# Mutating a minibinder against a DUF3467 protein

The starting design is an 88-residue minibinder that sets helices 1 and 4 against its target's strands and nearby loops, with further contacts from helix 2 and the loop before helix 4. The target is a DUF3467 domain-containing protein from Chloroflexota.

Target sequence: MAEQKQIKLNLPPDLNPIFSNMIRVGHTPAEFVLDFFKLLPSMETINVDTRIILTPLGAKMLLRVLSENIQRYETAFGEIRMPSPPHTLADDLFNLGGQPPTDGK

Starting design: SDEEEFVVLVYQLIFAFQDLDEEALEEVFDELMEKFGKEYSEEKKRRKKRKLLEAKEEYKEEKKKEEAGGGYYSNYFAVEAVIDLLLD

Predicted starting complex, target first:
């Protein structure tokens, strides 16, 4: 019996995922440039691991999709704490929502 | 983890740099040196801090140029300045 053929997004077995913990973003009128890299305390050199070029519309759609997924994540698992610059004591008293640091193990 | 804490401090340094917030920049730099710069002499820490503040002044001028030009790459400048500091 012939198997029914379906058209779907394929995930090749040789696709290598890239881990990243740092991102920088820039743009021109024509495109957005996303550079992904890794930052570790012991590194001697840091190289951009991958660069993704998006159209301005593509970048806007990415923002929407990522924002929706983060919202669902936070609903299910709790708020993701954002880093912010440390403040003076007076600033801390007027800005009550500072992000706590993550404890090391 | 130590890696996660390191990355958070580096992002905080980049944000303070981009905001031209010298007080925050110095505070985050000092914390970064305390936690991850223990092998550095006090003279080296002081030199790195001075270079960071000098880079911030240069960034201020690049930010003015971007406001007059067509692209937004000052985030690249801030990230590169901080990374160069860490690797120096």
């Amino acid at each position: 019996m012939a198997e029914q053929k379906q058209i779907k997004l394929n995930l090749p077995p040789d696709l290598n995922p890239i881990f990243s913990n740092m991102i920088r973003v820039g743009h021109t009128p024509a495109e957005f440039v996303l550079d992904f890299f890794k930052l570790l305390p012991s590194m001697e050199t840091i190289n951009v691991d991958t660069r993704i070029i998006l159209t301005p519309l593509g970048a806007k759609m990415l923002l929407r999709v990522l924002s929706e997924n983060i919202q669902r994540y936070e609903t299910a698992f709790g708020e993701i704490r954002m880093p912010s610059p440390p403040h003076t004591l007076a600033d801390d008293l007027f800005n009550l929502g500072g992000q706590p640091p993550t404890d090391g193990k | 983890s130590d890696e996660e804490e390191f990355v958070v401090l580096v992002y905080q340094l980049i944000f303070a740099f981009q905001d031209l917030d010298e007080e925050a920049l110095e505070e985050v730099f000092d914390e970064l040196m305390e936690k991850f710069g223990k092998e550095y002499s006090e003279e080296k820490k002081r030199r790195k801090k001075r270079k960071l503040l000098e880079a911030k002044e240069e960034y201020k001028e690049e930010k003015k140029k971007e406001e007059a030009g067509g692209g937004y790459y000052s985030n690249y400048f801030a990230v590169e300045a901080v990374i160069d500091l860490l690797l120096d």

All structures and outcomes here come from computation, not from measurement. Each round mutates the best binder so far, called the reference, and is judged against it.

## Round 1: F36M

Binder F36, in helix 2, has no lasting contact with the target. What does a flexible methionine do in its place?

Result: Predicted affinity is about the same, and the starting design remains the reference. M36 only grazes target P41, probably too lightly to matter, while binder V10 gains contact with target M22.

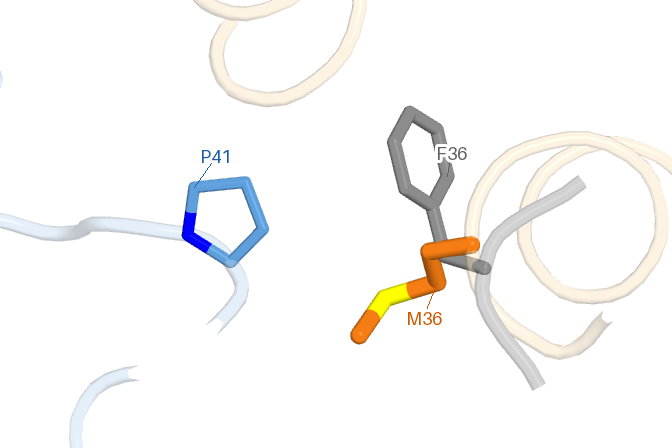
F36M beside target P41, with the old side chain gray, the new one orange and the target blue. Each close-up shows one of several predicted models, with close polar atoms joined by dashes; the description keeps to bonds found in a majority of the models.

## Round 2: E4N/Y73W

Binder E4, in helix 1, makes no steady contact, while loop residue Y73 rests on target T28. How do asparagine and tryptophan compare?

Result: Predicted affinity is higher, and both mutations enter the reference. N4 stays off the target, whereas W73 covers target G26, H27, T28 and V33. Binder E80 loses its salt bridge to target R24. The broader ring is a plausible source of the gain, but neither mutation is tested alone.

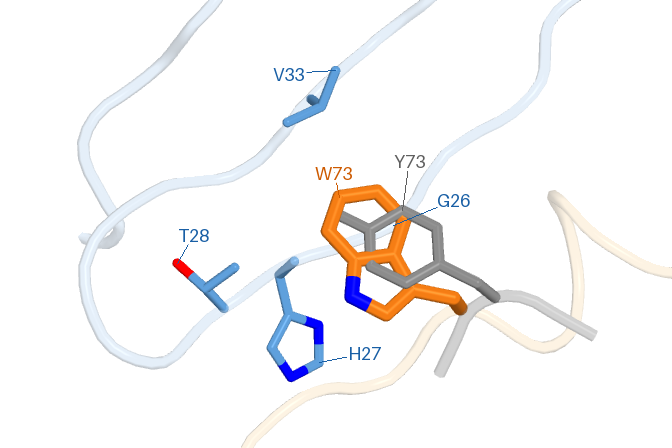
Y73W with target G26, H27, T28 and V33.

## Round 3: Y76F

In the reference, Y76 of binder helix 4 leans on target R24. What happens when phenylalanine takes over, removing the hydroxyl?

Result: Y76F gives higher predicted affinity and is kept. F76 lies across target R24, V25, G26, V33 and D35, although binder Y11 loses a hydrogen bond to the backbone of target N21. With no hydroxyl to accommodate, the ring may settle more easily against the strands.

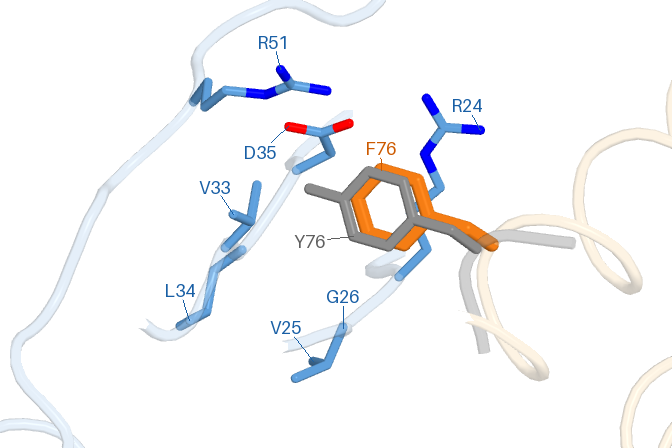
Y76F among target R24 to G26, V33 to D35, and R51.

## Round 4: Y72F/L87Q

Binder Y72, in the loop, touches target H27 and shares a backbone hydrogen bond with it. In helix 4, binder L87 meets target E44, T45 and I46. What if the first loses its hydroxyl and the second becomes polar?

Result: Predicted affinity is lower, so neither is kept. F72 still touches target H27 but lacks the hydrogen bond, and Q87 merely brushes target M43 to I46. Either loss could be responsible.

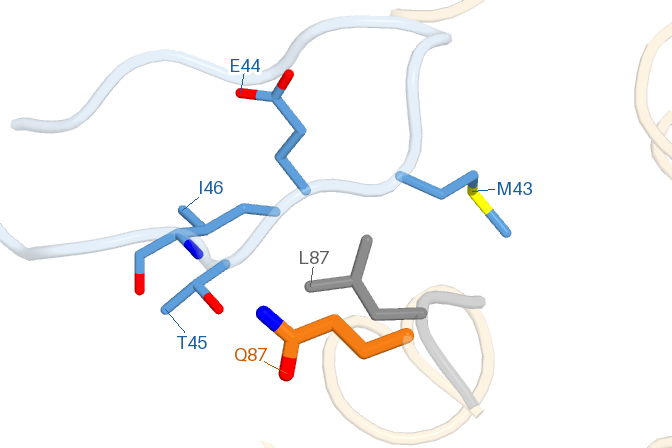
L87Q beside target M43, E44, T45 and I46.

## Round 5: D21E/A24F

Binder D21, in a loop, and A24, in helix 2, both skim target H87. What comes of enlarging them to glutamate and phenylalanine?

Result: There is little change in predicted affinity, and the reference stands. E21 has no steady partner, F24 meets target P85, and binder F15 reaches target P83. Added contact along this proline-rich loop apparently does not guarantee a gain.

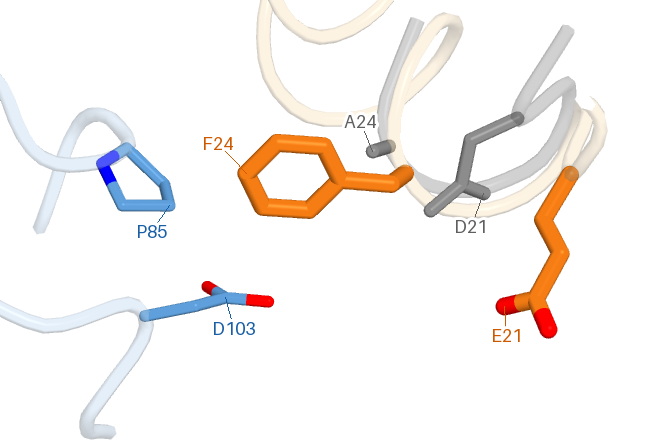
A24F and D21E with target P85 and D103, the old binder superimposed on the new pose.

## Round 6: L87R

Binder L87 lies against target E44, T45 and I46. How does a positively charged arginine fare near that glutamate?

Result: Predicted affinity holds about level, and leucine stays. R87 finds no stable contact, while binder E80 regains its salt bridge to target R24. These changes may cancel, or the leucine may contribute little.

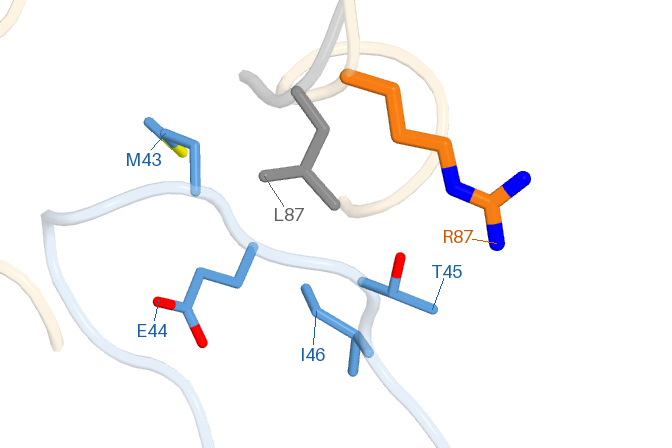
L87R with target M43, E44, T45 and I46.

## Round 7: W73F/F76Y

Binder W73 covers target G26 to T28 and V33, and binder F76 covers target R24 to G26, V33 and D35. What follows from a smaller ring at 73 and a restored hydroxyl at 76?

Result: Predicted affinity is much lower, and the pair is dropped. F73 no longer reaches target V33. Y76 keeps its packing and adds hydrogen bonds to target D35 and the V33 backbone, which may not repay the cost of shedding water. Rounds 2 and 3 suggest that both mutations contribute, in unknown shares.

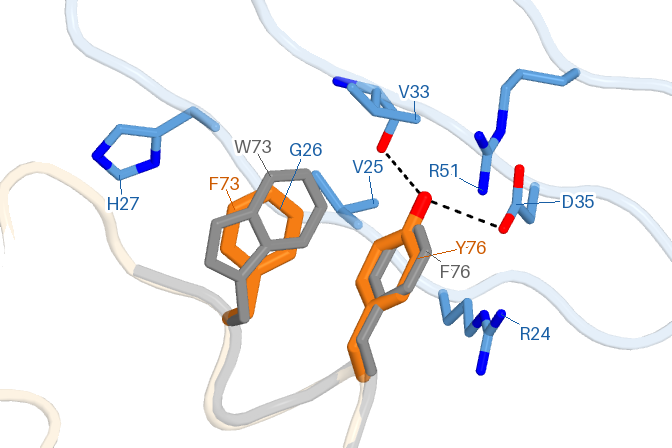
F76Y and W73F with target R24 to H27, V33, D35 and R51.

## Round 8: V10E

Binder V10, in helix 1, sits against target L39. What does a negatively charged glutamate do here?

Result: The variant has lower predicted affinity and is set aside. E10 still touches target L39, but the binder shifts and its I83 loses contact with that leucine. A charge is probably ill suited to this hydrophobic patch.

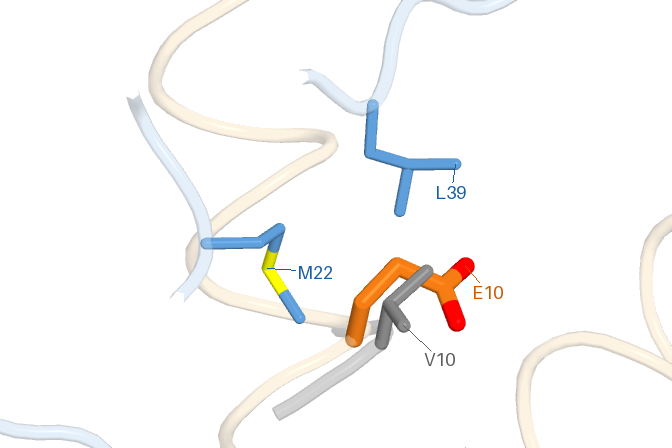
V10E beside target M22 and L39.

## Round 9: Y11W

Binder Y11, in helix 1, contacts target M22 and hydrogen bonds to the backbone of target I23. How does tryptophan compare?

Result: Predicted affinity is higher, making this the new reference. W11 hydrogen bonds to the backbone of target N21 and lies against target M22, I23 and P83. The larger ring seems to bridge strand and loop while still offering a hydrogen bond donor.

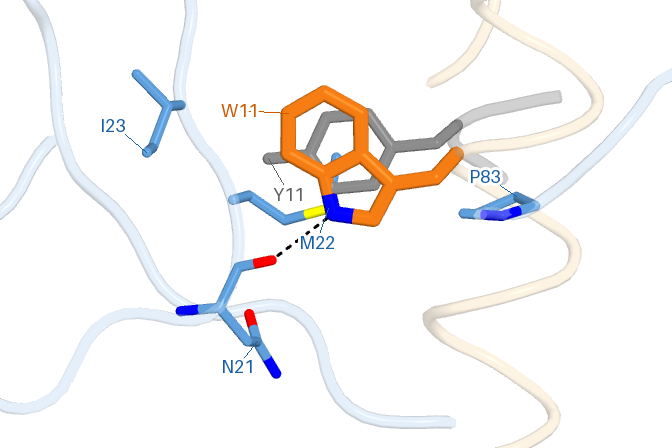
Y11W with target N21, M22, I23 and P83.

## Round 10: I14A/I83N

Binder I14, in helix 1, lightly touches target M22, and binder I83, in helix 4, rests on target L39 and I46. What if they become a small alanine and a polar asparagine?

Result: Predicted affinity is far lower, and both isoleucines stay. The variant cannot be placed reliably on the target, so its contacts are unknown. Lost hydrophobic packing is a reasonable guess, though neither mutation can be singled out.

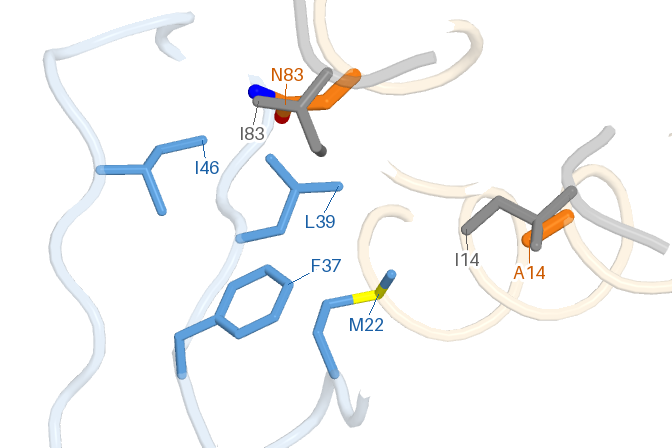
I83N and I14A with target M22, F37, L39 and I46, the variant superimposed on the earlier design's pose.

## Round 11: E23K

Binder E23, in helix 2, has no steady target partner in the reference. Does reversing its charge matter?

Result: With lysine, predicted affinity is lower, so glutamate remains. K23 just reaches target D92, while binder Q12 loses its packing and hydrogen bond with target S84. The cost may come indirectly, from disturbing this target loop.

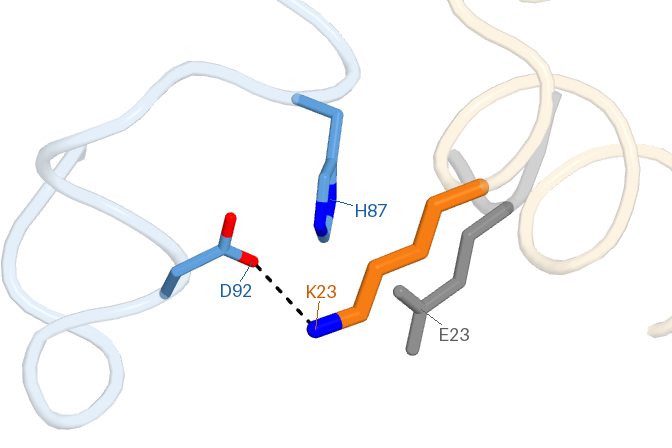
E23K near target H87 and D92.

## Round 12: V10W

Binder V10 still contacts target L39. What happens with tryptophan, which is hydrophobic but much larger?

Result: Predicted affinity is much lower, and valine is retained. W10 touches target L39, but its binder neighbour W11 loses the hydrogen bond to target N21. Together with V10E, this suggests a site suited to something both small and nonpolar.

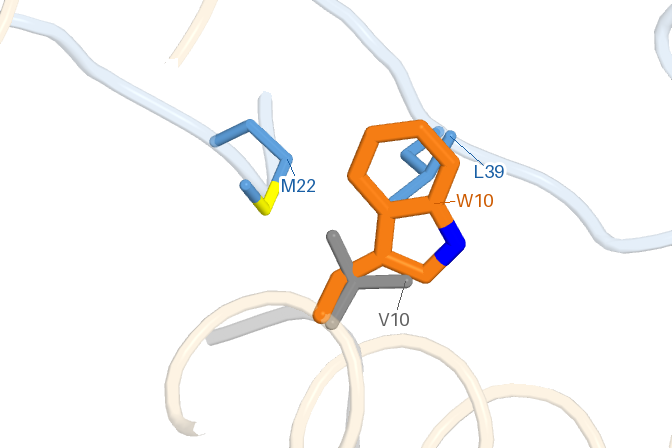
V10W beside target M22 and L39.

## Round 13: Y72G

Binder Y72 rests on target H27, and their backbones share a hydrogen bond. What does removing the side chain altogether do?

Result: Predicted affinity is higher, and Y72G joins the reference. G72 keeps the backbone bond, and binder W73 gains its own bond to the backbone of target H27. Glycine's flexibility may let the loop align better with the strand.

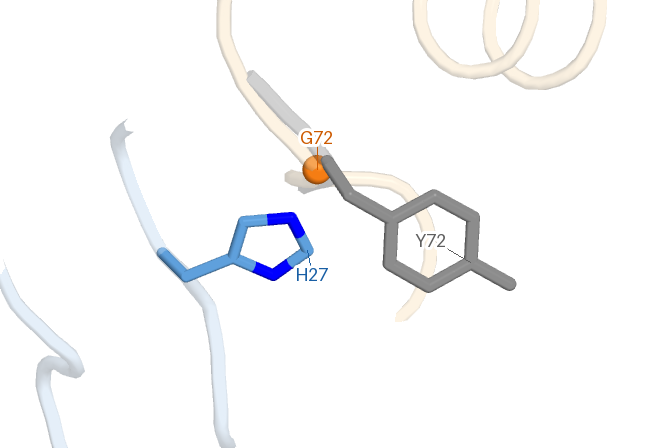
Y72G beside target H27.

## Round 14: Q12M/F76L

Binder Q12, in helix 1, touches target P83 and hydrogen bonds to the backbone of target S84. Binder F76 spans target R24 to G26, V33 and D35. How do methionine and leucine serve in these places?

Result: The pair has far lower predicted affinity and is discarded. M12 runs along target P83 to P85 without the hydrogen bond, and L76 reaches only target R24 and V25. Binder W73 also loses its bond to target H27. Both the missing ring and the missing bonds could matter.

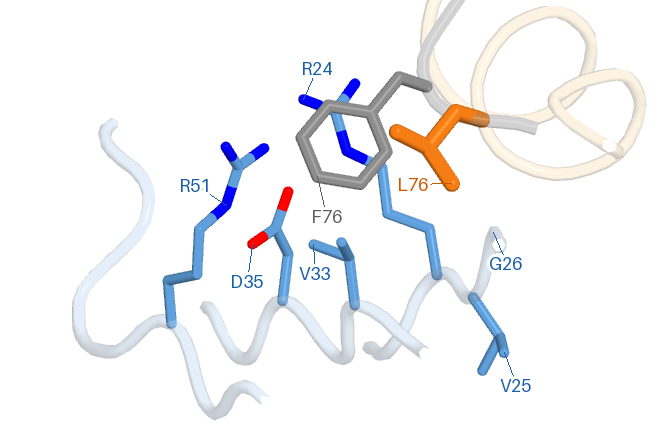
F76L with target R24 to G26, V33, D35 and R51.

## Round 15: D21E

Binder loop residue D21 now grazes target P85. What does the longer glutamate do by itself?

Result: Predicted affinity is essentially unchanged, and the reference stays. E21 has no lasting contact, as in round 5, which suggests a peripheral position.

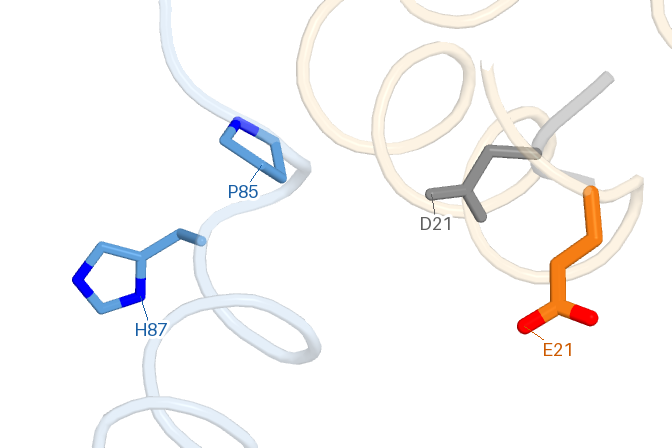
D21E near target P85 and H87.

## Round 16: V7Q

Binder V7, in helix 1, lies against target N21. How does a polar glutamine fare beside that asparagine?

Result: Predicted affinity comes out lower, and valine stays. Q7 touches target N21 without adding a hydrogen bond, while binder F15 and A24 lose contact with target M82 and P85, respectively. The longer side chain may unsettle the fit elsewhere.

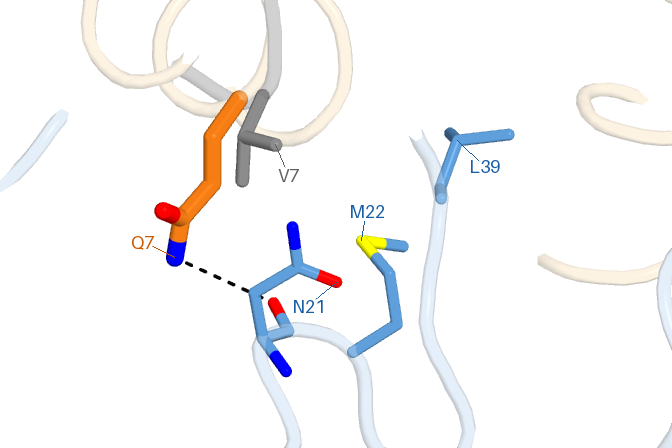
V7Q with target N21, M22 and L39.

## Round 17: F6L

Binder F6, in helix 1, covers target L39, L40 and P41. What changes when leucine replaces the ring?

Result: Predicted affinity is about the same, so the mutation is not adopted. L6 keeps target L39 and P41 but loses L40, and binder I83 trades target L39 for F37. A smaller hydrophobic side chain appears sufficient.

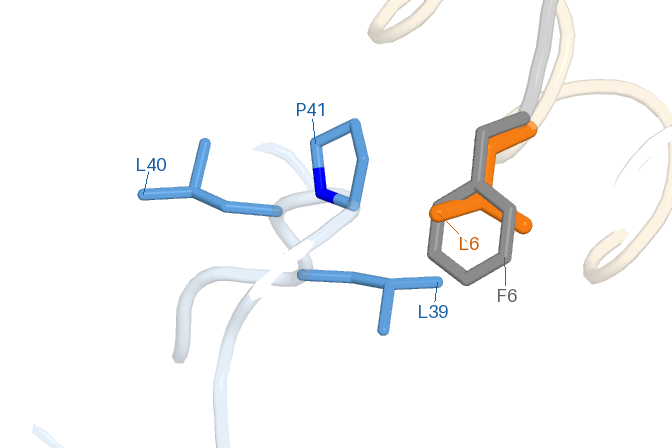
F6L with target L39, L40 and P41.

## The final design and what the target wants

The best design is the round 13 reference, carrying E4N/Y11W/Y72G/Y73W/Y76F. Its predicted affinity is much higher than the starting design's, and its interface is modelled with confidence.

Final design: SDENEFVVLVWQLIFAFQDLDEEALEEVFDELMEKFGKEYSEEKKRRKKRKLLEAKEEYKEEKKKEEAGGGGWSNFFAVEAVIDLLLD

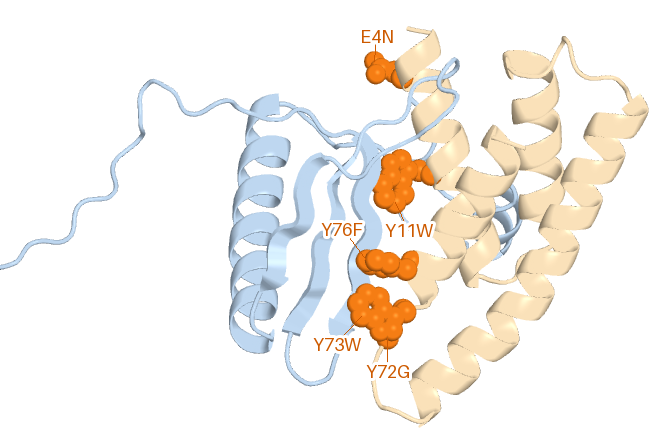
The final complex, with the target pale blue, the binder pale orange and side chains that differ from the start as orange spheres.

The predictions favor aromatic side chains along the target strand from N21 to H27. On the binder, that means tryptophan at 11, phenylalanine at 76 and probably tryptophan at 73, which is never changed alone. Glycine is favored at 72, where the backbone bond seems to matter more than a side chain.

Around target N21, M22 and L39, they favor compact valines at binder positions 7 and 10, while position 6 accepts phenylalanine or leucine. Less direct evidence supports keeping binder I14 and I83 hydrophobic and preserving the hydrogen bond from binder Q12 to target S84.

The binder changes to avoid, by these predictions, are negative charge or bulk at 10, glutamine at 7, lysine at 23 and a hydroxyl on the ring at 76. The single mutations tried at 21, 36 and 87 make little difference.